The surface this binder covers is a mixed one: parts of several helices, a pair of strands and some loops, with greasy, polar and charged patches close together. It belongs to a DNA-binding, helix-turn-helix domain-containing protein from a viral metagenome. The binder is a nanobody, a single antibody domain that makes contact mainly through three loops, CDR1 to CDR3. The structures here are computed, and so is every effect on binding, judged from how a structure prediction model rated the interface; nothing was measured.

Target sequence: MQTVKYDTSETGWRTILKDYAADLLEKFILEWRLEGKTFEMNSGEAFRYESKQLEEQDRTISRASIIFALNDMVDMGLLAYRDKTGKGGHHRVYSLAMTPLQLEVYVVTNILQRVRDTWPDVYQKVVEVVQ

Starting binder sequence: QVQLVESGGGLVQAGGSLRLSCTASGRTSSIFNMAWFRQAPGKEREFLATVFLALGDTYYMDSVKGRFTISRDKGKNTVYLQMDSLKPEDTAVYYCTAMRGGFGKYDYWGQGTQVTVSS

Co-folded model of the target and the binder:
């Protein structure tokens, strides 16, 4: 299982996710904030959403890439899924596995822990200064 | 390595309650959060709730919100799932899992404990 790779040339969720995965996560966050409740998508809905986003850039994406991105975010604990029975049998329906605020705390905590583990003495001195 | 052991499953009548426990051992200082999943026969494993160990805050899926409460005993590295107002559809094997910091994934799983809710 690969560790997350930081891309310091990016901002926001693209710092730790591929662009199409970040787009999907941001969709879940946006809908949560707009509706004040859990927003759900299956892989087909996610695929149609992201395909439309990429179309403006003359890009395409496979359904398989979307499914991998969703499930990778489940493995990271950013998303969860449940079974839904409906037209076409069983399928996964995805939603956030924490609130948007908890997601922000999750990211910040993981970054700070990595910095602390890499340079513990320097980290301690920096924390004292920033106070 | 982290090892997780669940307990507290059993048979209970609808409307009843059970309390599940999950005790972590090994390199527990690396754990970022602990969570409960369940898997009913013929269904995929379903996320239910998590507790984040740094701040102690929690998150619940809508299917269990208001009926289930996740909590922890910091001194014993133990997480609980209090399940109230149980329904037959809550029948499943319940799994405890943990995620390490540093953008880990759910890599540590208990063996599961059976919960059966009779009508």
């Amino acid at each position: 299982m690969q560790t997350v790779k930081y891309d310091t040339s990016e901002t926001g969720w693209r710092t730790i996710l591929k662009d199409y995965a970040a787009d999907l996560l941001e969709k879940f966050i946006l809908e949560w904030r707009l509706e004040g409740k859990t927003f759900e998508m299956n892989s087909g809905e996610a695929f149609r959403y992201e395909s439309k986003q990429l179309e403006e850039q003359d890009r395409t994406i496979s359904r398989a890439s979307i499914i991998f991105a969703l499930n990778d975010m489940v493995d990271m604990g950013l998303l969860a899924y449940r079974d839904k029975t409906g037209k076409g049998g069983h399928h996964r329906v995805y939603s956030l596995a924490m609130t948007p605020l908890q997601l922000e705390v999750y990211v910040v905590t993981n970054i700070l822990q990595r910095v602390r583990d890499t340079w513990p003495d320097v980290y301690q001195k920096v924390v004292e200064v920033v106070q | 390595q982290v090892q997780l052991v669940e307990s507290g499953g059993g048979l209970v009548q609808a409307g009843g309650s059970l309390r599940l426990s999950c005790t972590a051992s090994g390199r527990t200082s690396s754990i970022f959060n602990m969570a409960w999943f369940r898997q009913a026969p013929g269904k995929e494993r379903e996320f239910l709730a998590t507790v984040f160990l740094a701040l102690g805050d929690t998150y619940y899926m809508d299917s269990v919100k208001g009926r289930f409460t996740i909590s922890r005993d910091k001194g014993k590295n133990t997480v609980y799932l209090q399940m109230d107002s149980l329904k037959p559809e809550d029948t499943a094997v319940y799994y405890c899992t943990a995620m390490r910091g540093g953008f880990g994934k759910y890599d540590y799983w208990g063996q599961g404990t059976q919960v059966t809710v009779s009508s």

Residues are numbered sequentially along each chain. In the starting model, binder F103 in CDR3 sat among the target's V4, Y6, I16, Y106, V107 and N110. Nearby, binder K105 formed a salt bridge with the target's D72. CDR2 lay over the target's W32, A97, M98, T99 and Q102, while binder F32 in CDR1 rested against the target's Y106 and T109. From the framework, binder E44 paired with the target's R92, and F47 covered A80 and A97. Each step below changed one or two binder residues in the best design so far, called the baseline.

## Step 1: L55N and Y59G

Both mutations fell in CDR2. L55 only grazed the target's V105. Y59 did much more, lying against W32, A97, M98 and T99 while its side chain hydrogen-bonded to the backbone of L96. With L55N and Y59G together, the binder was predicted to be far looser than the baseline, which stayed unchanged. The model could not settle on a trustworthy placement, so there were no new contacts to read. Glycine has no side chain to replace tyrosine's contacts, which probably hurt, but L55N was not tested separately.

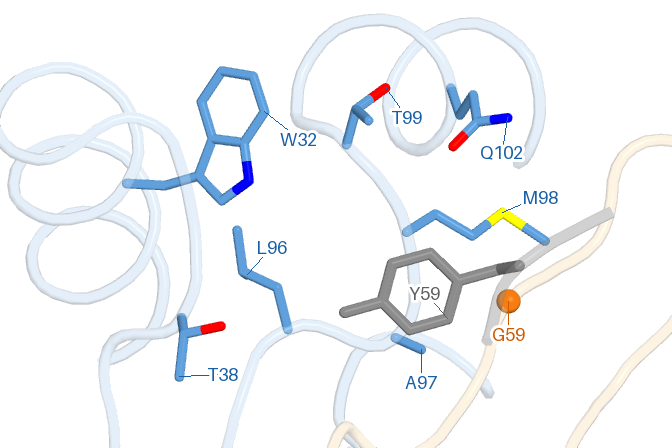
Close-up of Y59G, with the old side chain in gray, the new residue in orange and target residues including L96, A97, M98 and Q102 in blue. In every panel, a dashed line is a polar contact in that particular model; some don't hold up in repeat predictions, and the text doesn't count them.

## Step 2: F52L

F52, also in CDR2, touched the target's M98 and Q102. Under F52L, the interface with the target was predicted to become stronger, and the mutation was carried into the baseline. L52 kept its contact with Q102 but lost the one with M98, while binder Y106 in CDR3 gained a contact with the target's G77. Leucine is smaller than phenylalanine yet still greasy, but these contacts alone do not clearly explain the gain.

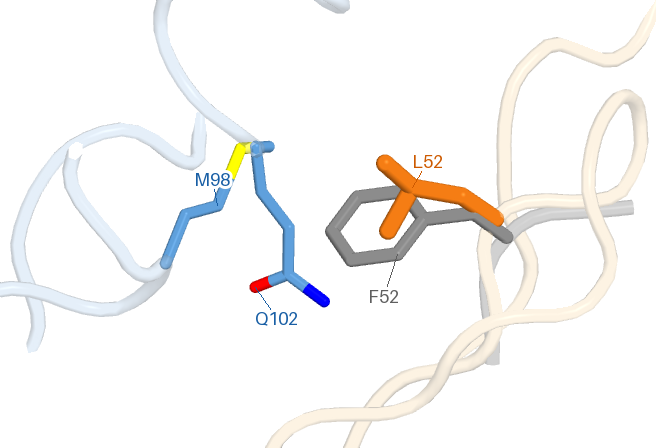
Close-up of F52L beside the target's M98 and Q102.

## Step 3: G101N

G101 sits in CDR3, where it lightly brushed the target's N110 and Q113. Looking at G101N, the computed binding verdict was strongly unfavorable, and the baseline kept its glycine. No reliable pose emerged for the asparagine version. Since G101 had made so little contact, the old interface offers no clear reason for such a large predicted loss.

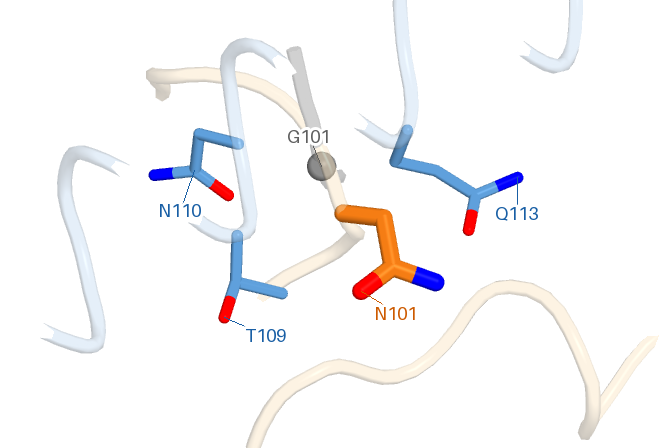
Close-up of G101N near the target's T109, N110 and Q113.

## Step 4: D57P and Y59W

This step returned to CDR2. In the baseline, D57 rested against the target's Q102, and Y59 covered L96, A97, M98 and T99 while hydrogen-bonding to the backbone of L96. With D57P and Y59W in place, the binder was expected to be far looser than the baseline, so neither was kept. Again the model gave no dependable arrangement. Proline stiffens the backbone and tryptophan is bulkier than tyrosine, so either could have been at fault; the paired test cannot say which.

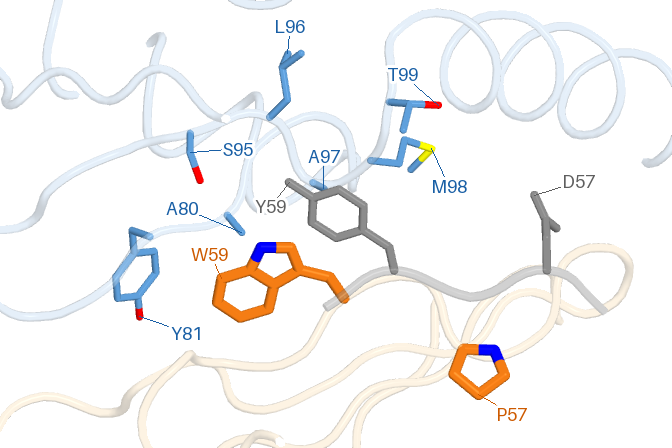
Close-up of Y59W and D57P, with target residues including Y81, L96, A97 and M98.

## Step 5: F32W and T50S

F32 in CDR1 lay against the target's Y106 and T109, while T50 in CDR2 made only slight contact with A97. Under F32W and T50S, the interface was predicted to become much weaker, and the baseline remained as it was. The complex could not be placed with confidence. Tryptophan is aromatic like phenylalanine but larger, so crowding is a plausible cause, although T50S was changed at the same time.

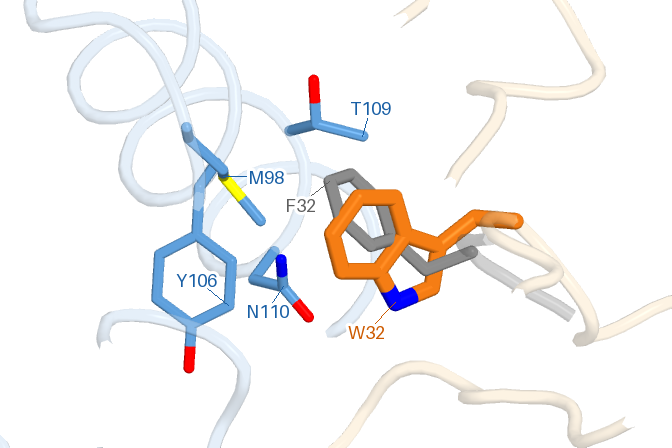
Close-up of F32W, laid onto the earlier design's pose, near the target's M98, Y106, T109 and N110.

## Step 6: D57S

Here D57 was changed alone. It was still resting against the target's Q102. Looking at D57S, the predicted binding verdict was unfavorable, and D57 was retained. S57 had only a faint contact with Q102, and binder Y106 lost its contact with the target's G77. Serine is shorter than aspartate and carries no charge, which may explain the weaker hold on Q102.

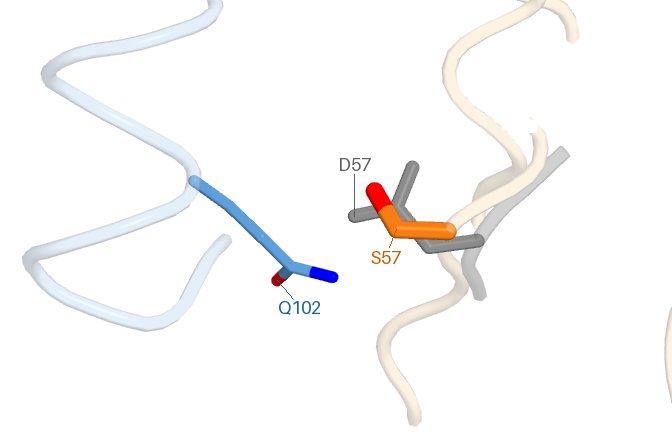
Close-up of D57S beside the target's Q102.

## Step 7: D57A

The same aspartate, with the same contact to the target's Q102, was next replaced by alanine. The D57A binder was predicted to be far looser than the baseline, and D57 stayed. This time no believable pose was found. Alanine has neither the charge nor the polarity of aspartate, so the result fits a need for a polar, charged residue here.

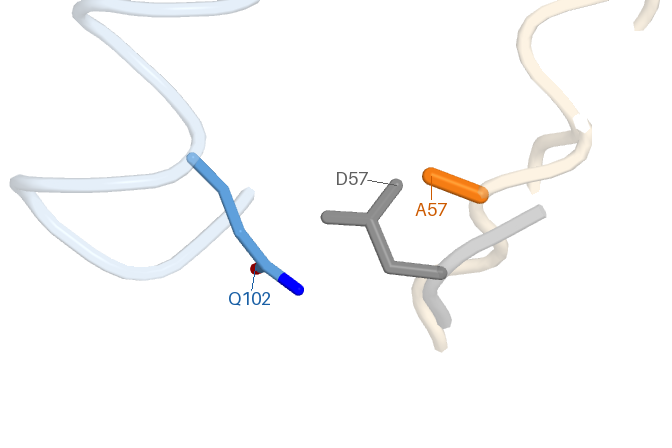
Close-up of D57A beside the target's Q102.

## Step 8: A54E and G101K

A54 in CDR2 had no steady contact with the target, and G101 in CDR3 had only light ones with N110 and Q113. Under A54E and G101K, the interface with the target was predicted to become much stronger, and both mutations joined the baseline. E54 now touched Q113 and formed a salt bridge with R116. K101 lay against Q113 and R114, formed a salt bridge with D117, and hydrogen-bonded to R114 through its backbone.

Other binder residues moved too. F32 reached Q113, L52 reached the target's Y106, and L55 reached T109, while Y59 lost its hydrogen bond and packing at L96 and T58 lost its backbone hydrogen bond to Q102. The two new opposite-charge pairs are the likeliest source of the gain, though the mutations' separate shares are unknown.

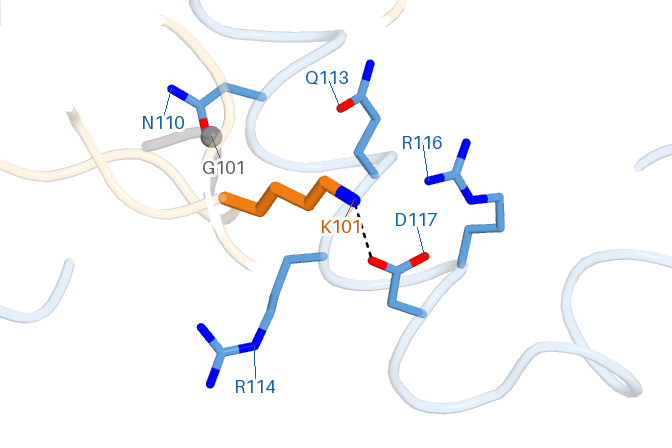
Close-up of G101K near the target's N110, Q113, R114, R116 and D117.

## Step 9: K105G

K105 in CDR3 formed a salt bridge with the target's D72 and lay against Q2, D72, D75 and M76. Looking at K105G, the modelled binding verdict was strongly unfavorable, so the lysine remained. G105 was left with a backbone-to-backbone hydrogen bond to D75, and the whole binder shifted. F32 lost N110 and Q113 but picked up M98 and V105, while E44 traded its packing against R92 for a hydrogen bond to Y81. Glycine has no side chain to pair with D72, which probably loosened this corner.

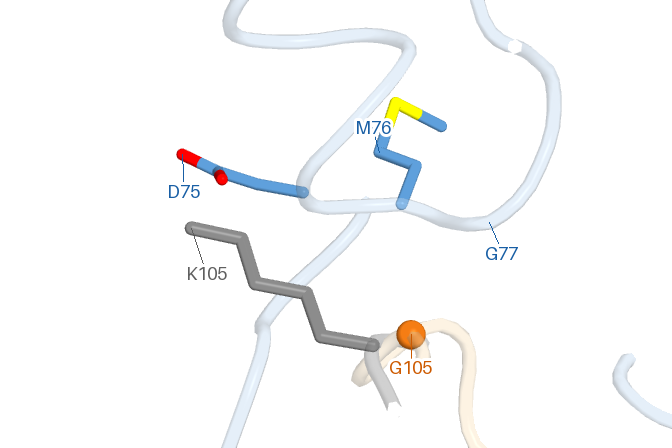
Close-up of K105G, with the old binder laid onto the new pose, near the target's D75, M76 and G77.

## Step 10: D57F and K101Q

In the baseline of this step, D57 only skimmed the target's V105. K101 had its salt bridge with D117, its backbone hydrogen bond to R114 and its contacts with Q113 and R114. With D57F and K101Q together, the binder was predicted to be far looser than the baseline, and both original residues stayed. No placement could be trusted. Glutamine is uncharged and cannot form a salt bridge with D117, but phenylalanine also put a large greasy group in place of D57, so the blame cannot be divided.

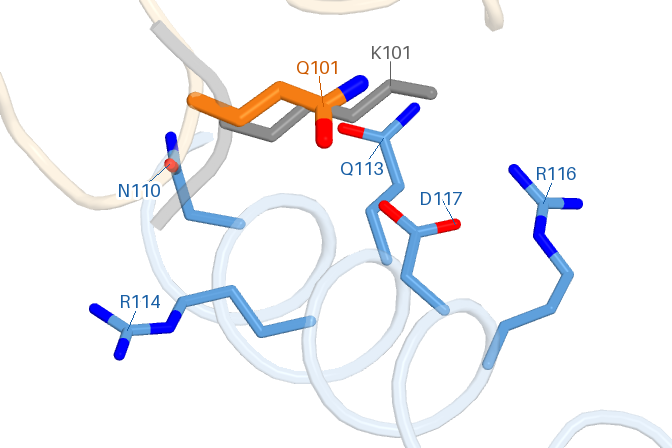
Close-up of K101Q near the target's N110, Q113, R114, R116 and D117.

## Step 11: R100E and K105Y

R100 in CDR3 rested against the target's M1. K105 still had its salt bridge with D72 and its contacts with Q2, D72, D75 and M76. Under R100E and K105Y, the interface was predicted to become stronger, and both mutations were carried forward. Y105 kept all four neighbors, added T3 and V4, and exchanged the salt bridge for a hydrogen bond to D72. E100 made only slight contact with N110 and R114, while binder D107 took up contact with M1. Tyrosine's broad ring and polar hydroxyl suit this mixed patch, a likely reason for the gain, though R100E was never isolated.

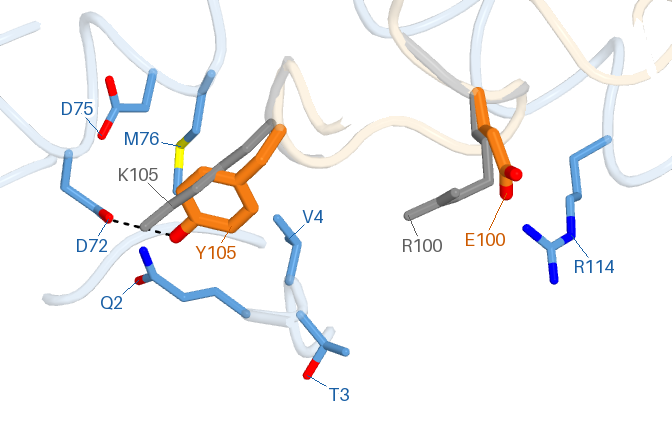
Close-up of K105Y and R100E, with target residues including Q2, V4, D72, D75 and M76.

## Step 12: D57N

D57 still made only a glancing contact with the target's V105. Looking at D57N, the predicted binding verdict was unfavorable, and the aspartate was kept. N57 had no lasting contact with the target. Asparagine is close to aspartate in size but lacks its charge, so the charge may matter, even though no target partner for it was seen.

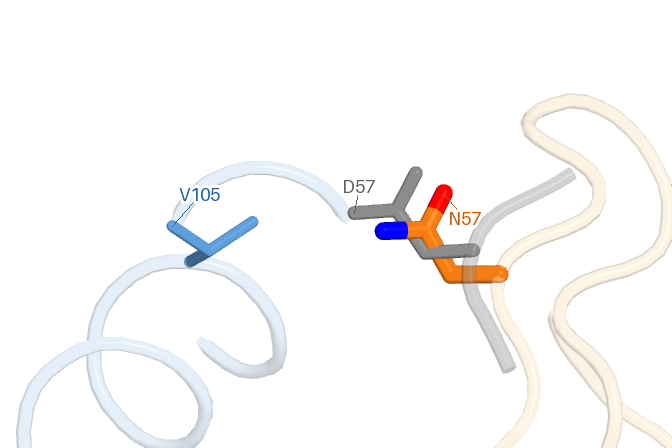
Close-up of D57N near the target's V105.

## Step 13: S29Y

S29 in CDR1 sat at the edge of the interface, with a faint contact to the target's D117. The S29Y binder was predicted to be about on par with the baseline, which kept its serine. Y29 had the same faint contact with D117. The larger aromatic side chain apparently found nothing more to hold.

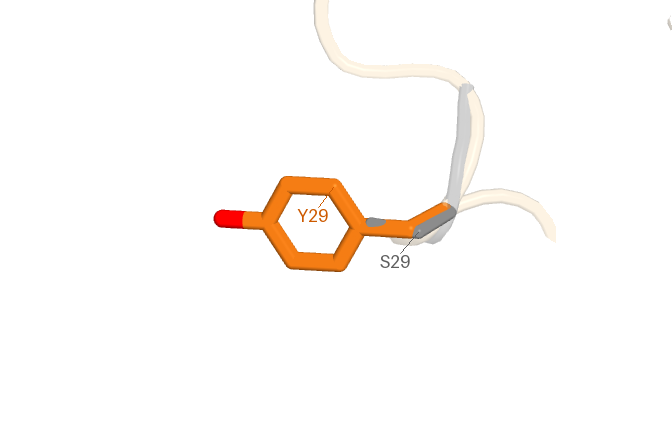
Close-up of S29Y, where no target residue is close enough to be drawn.

## Step 14: G102R and Y105F

The backbone of G102 in CDR3 hydrogen-bonded to the target's N110, including to its backbone. Y105 lay across Q2, T3, V4, D72, D75 and M76 and hydrogen-bonded to D72. Under G102R and Y105F, the interface was predicted to become much weaker, and neither mutation was kept. The model offered no firm pose. Phenylalanine lacks the hydroxyl of tyrosine and arginine is far bulkier than glycine, so both are suspects.

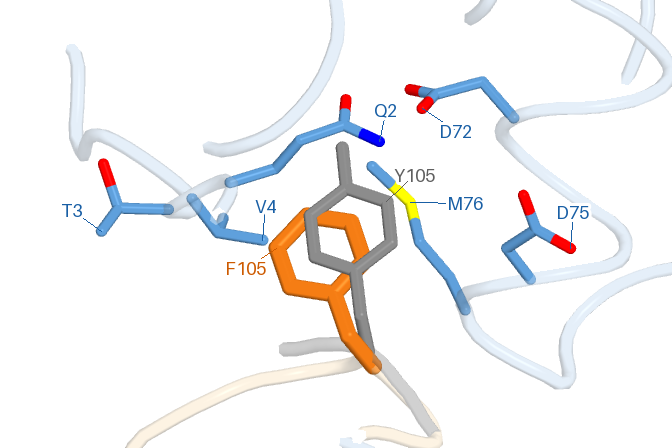
Close-up of Y105F, laid onto the earlier design's pose, with target residues including V4, D72, D75 and M76.

## Step 15: E54A and F103R

E54 touched the target's Q113 and formed a salt bridge with R116. F103 was surrounded by V4, I16, M76, L78, Y106, V107 and N110, with a backbone hydrogen bond to N110. Looking at E54A and F103R, the computed binding verdict was strongly unfavorable, and the baseline was unchanged. No pose could be relied on. Arginine brings charge into a mostly greasy pocket, and alanine cannot pair with R116; the two effects were not separated.

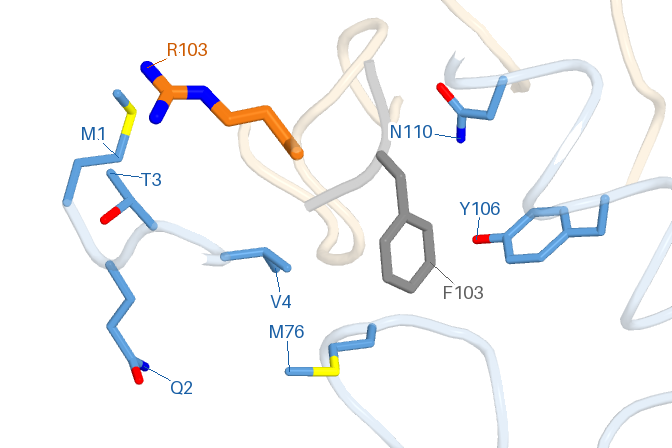
Close-up of F103R, laid onto the earlier design's pose, with target residues including V4, M76, Y106 and N110.

## Step 16: N33D

N33 in CDR1 had only a light contact with the target's Y106. The N33D binder was predicted to be far looser than the baseline, so N33 stayed. D33 hydrogen-bonded to S62 and touched A64, but in a different overall pose. Aspartate is similar in size to asparagine, so its added negative charge is the likeliest cause, although the contacts do not show how it displaced the binder.

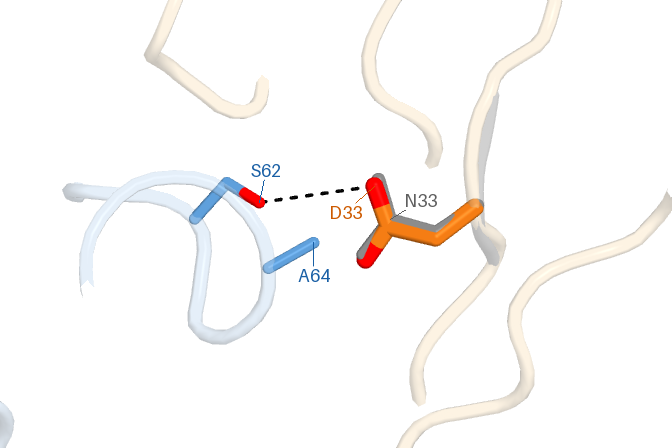
Close-up of N33D, with the old binder laid onto the new pose, near the target's S62 and A64.

## The final design

The best design was the baseline set in step 11. It carries F52L, A54E, R100E, G101K and K105Y, and it is predicted to bind far more tightly than the starting design.

Final binder sequence: QVQLVESGGGLVQAGGSLRLSCTASGRTSSIFNMAWFRQAPGKEREFLATVLLELGDTYYMDSVKGRFTISRDKGKNTVYLQMDSLKPEDTAVYYCTAMEKGFGYYDYWGQGTQVTVSS

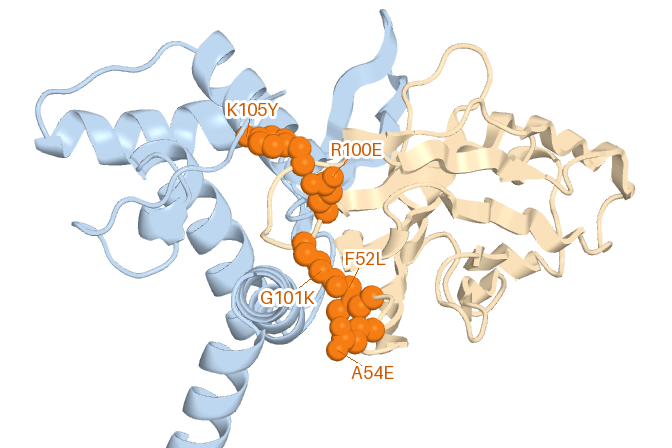
The whole final complex, with the target in pale blue, the binder in pale orange and the side chains that differ from the start as orange spheres.

## What this target wants from a binder

The predictions favor a binder that answers three neighboring patches. The first is greasy, formed largely by the target's V4, I16, M76, L78, Y106 and V107. F103 fills it, and a charged residue there looks risky, though F103R was tested only alongside E54A.

The second is charged. The predictions favor a negative side chain at position 54 to meet R116 and a positive one at 101 to meet D117. At 101, both asparagine and glutamine fared far worse, the latter alongside D57F.

The third patch combines D72 and D75 with Q2, T3, V4 and M76. Position 105 favors a broad aromatic ring with a hydroxyl. Lysine served less well, with the caveat that R100E came with the change, and glycine was far worse. Phenylalanine failed only in company with G102R.

Around these patches, aspartate is best kept at 57, since all five replacements lost ground, two of them in paired tests. Y59, F32 and G102 also look worth keeping, though each was changed only alongside another residue. Leucine is favored over phenylalanine at 52, and N33 should not gain a negative charge. Position 29 seems indifferent to a change from serine to tyrosine, so effort is better spent elsewhere.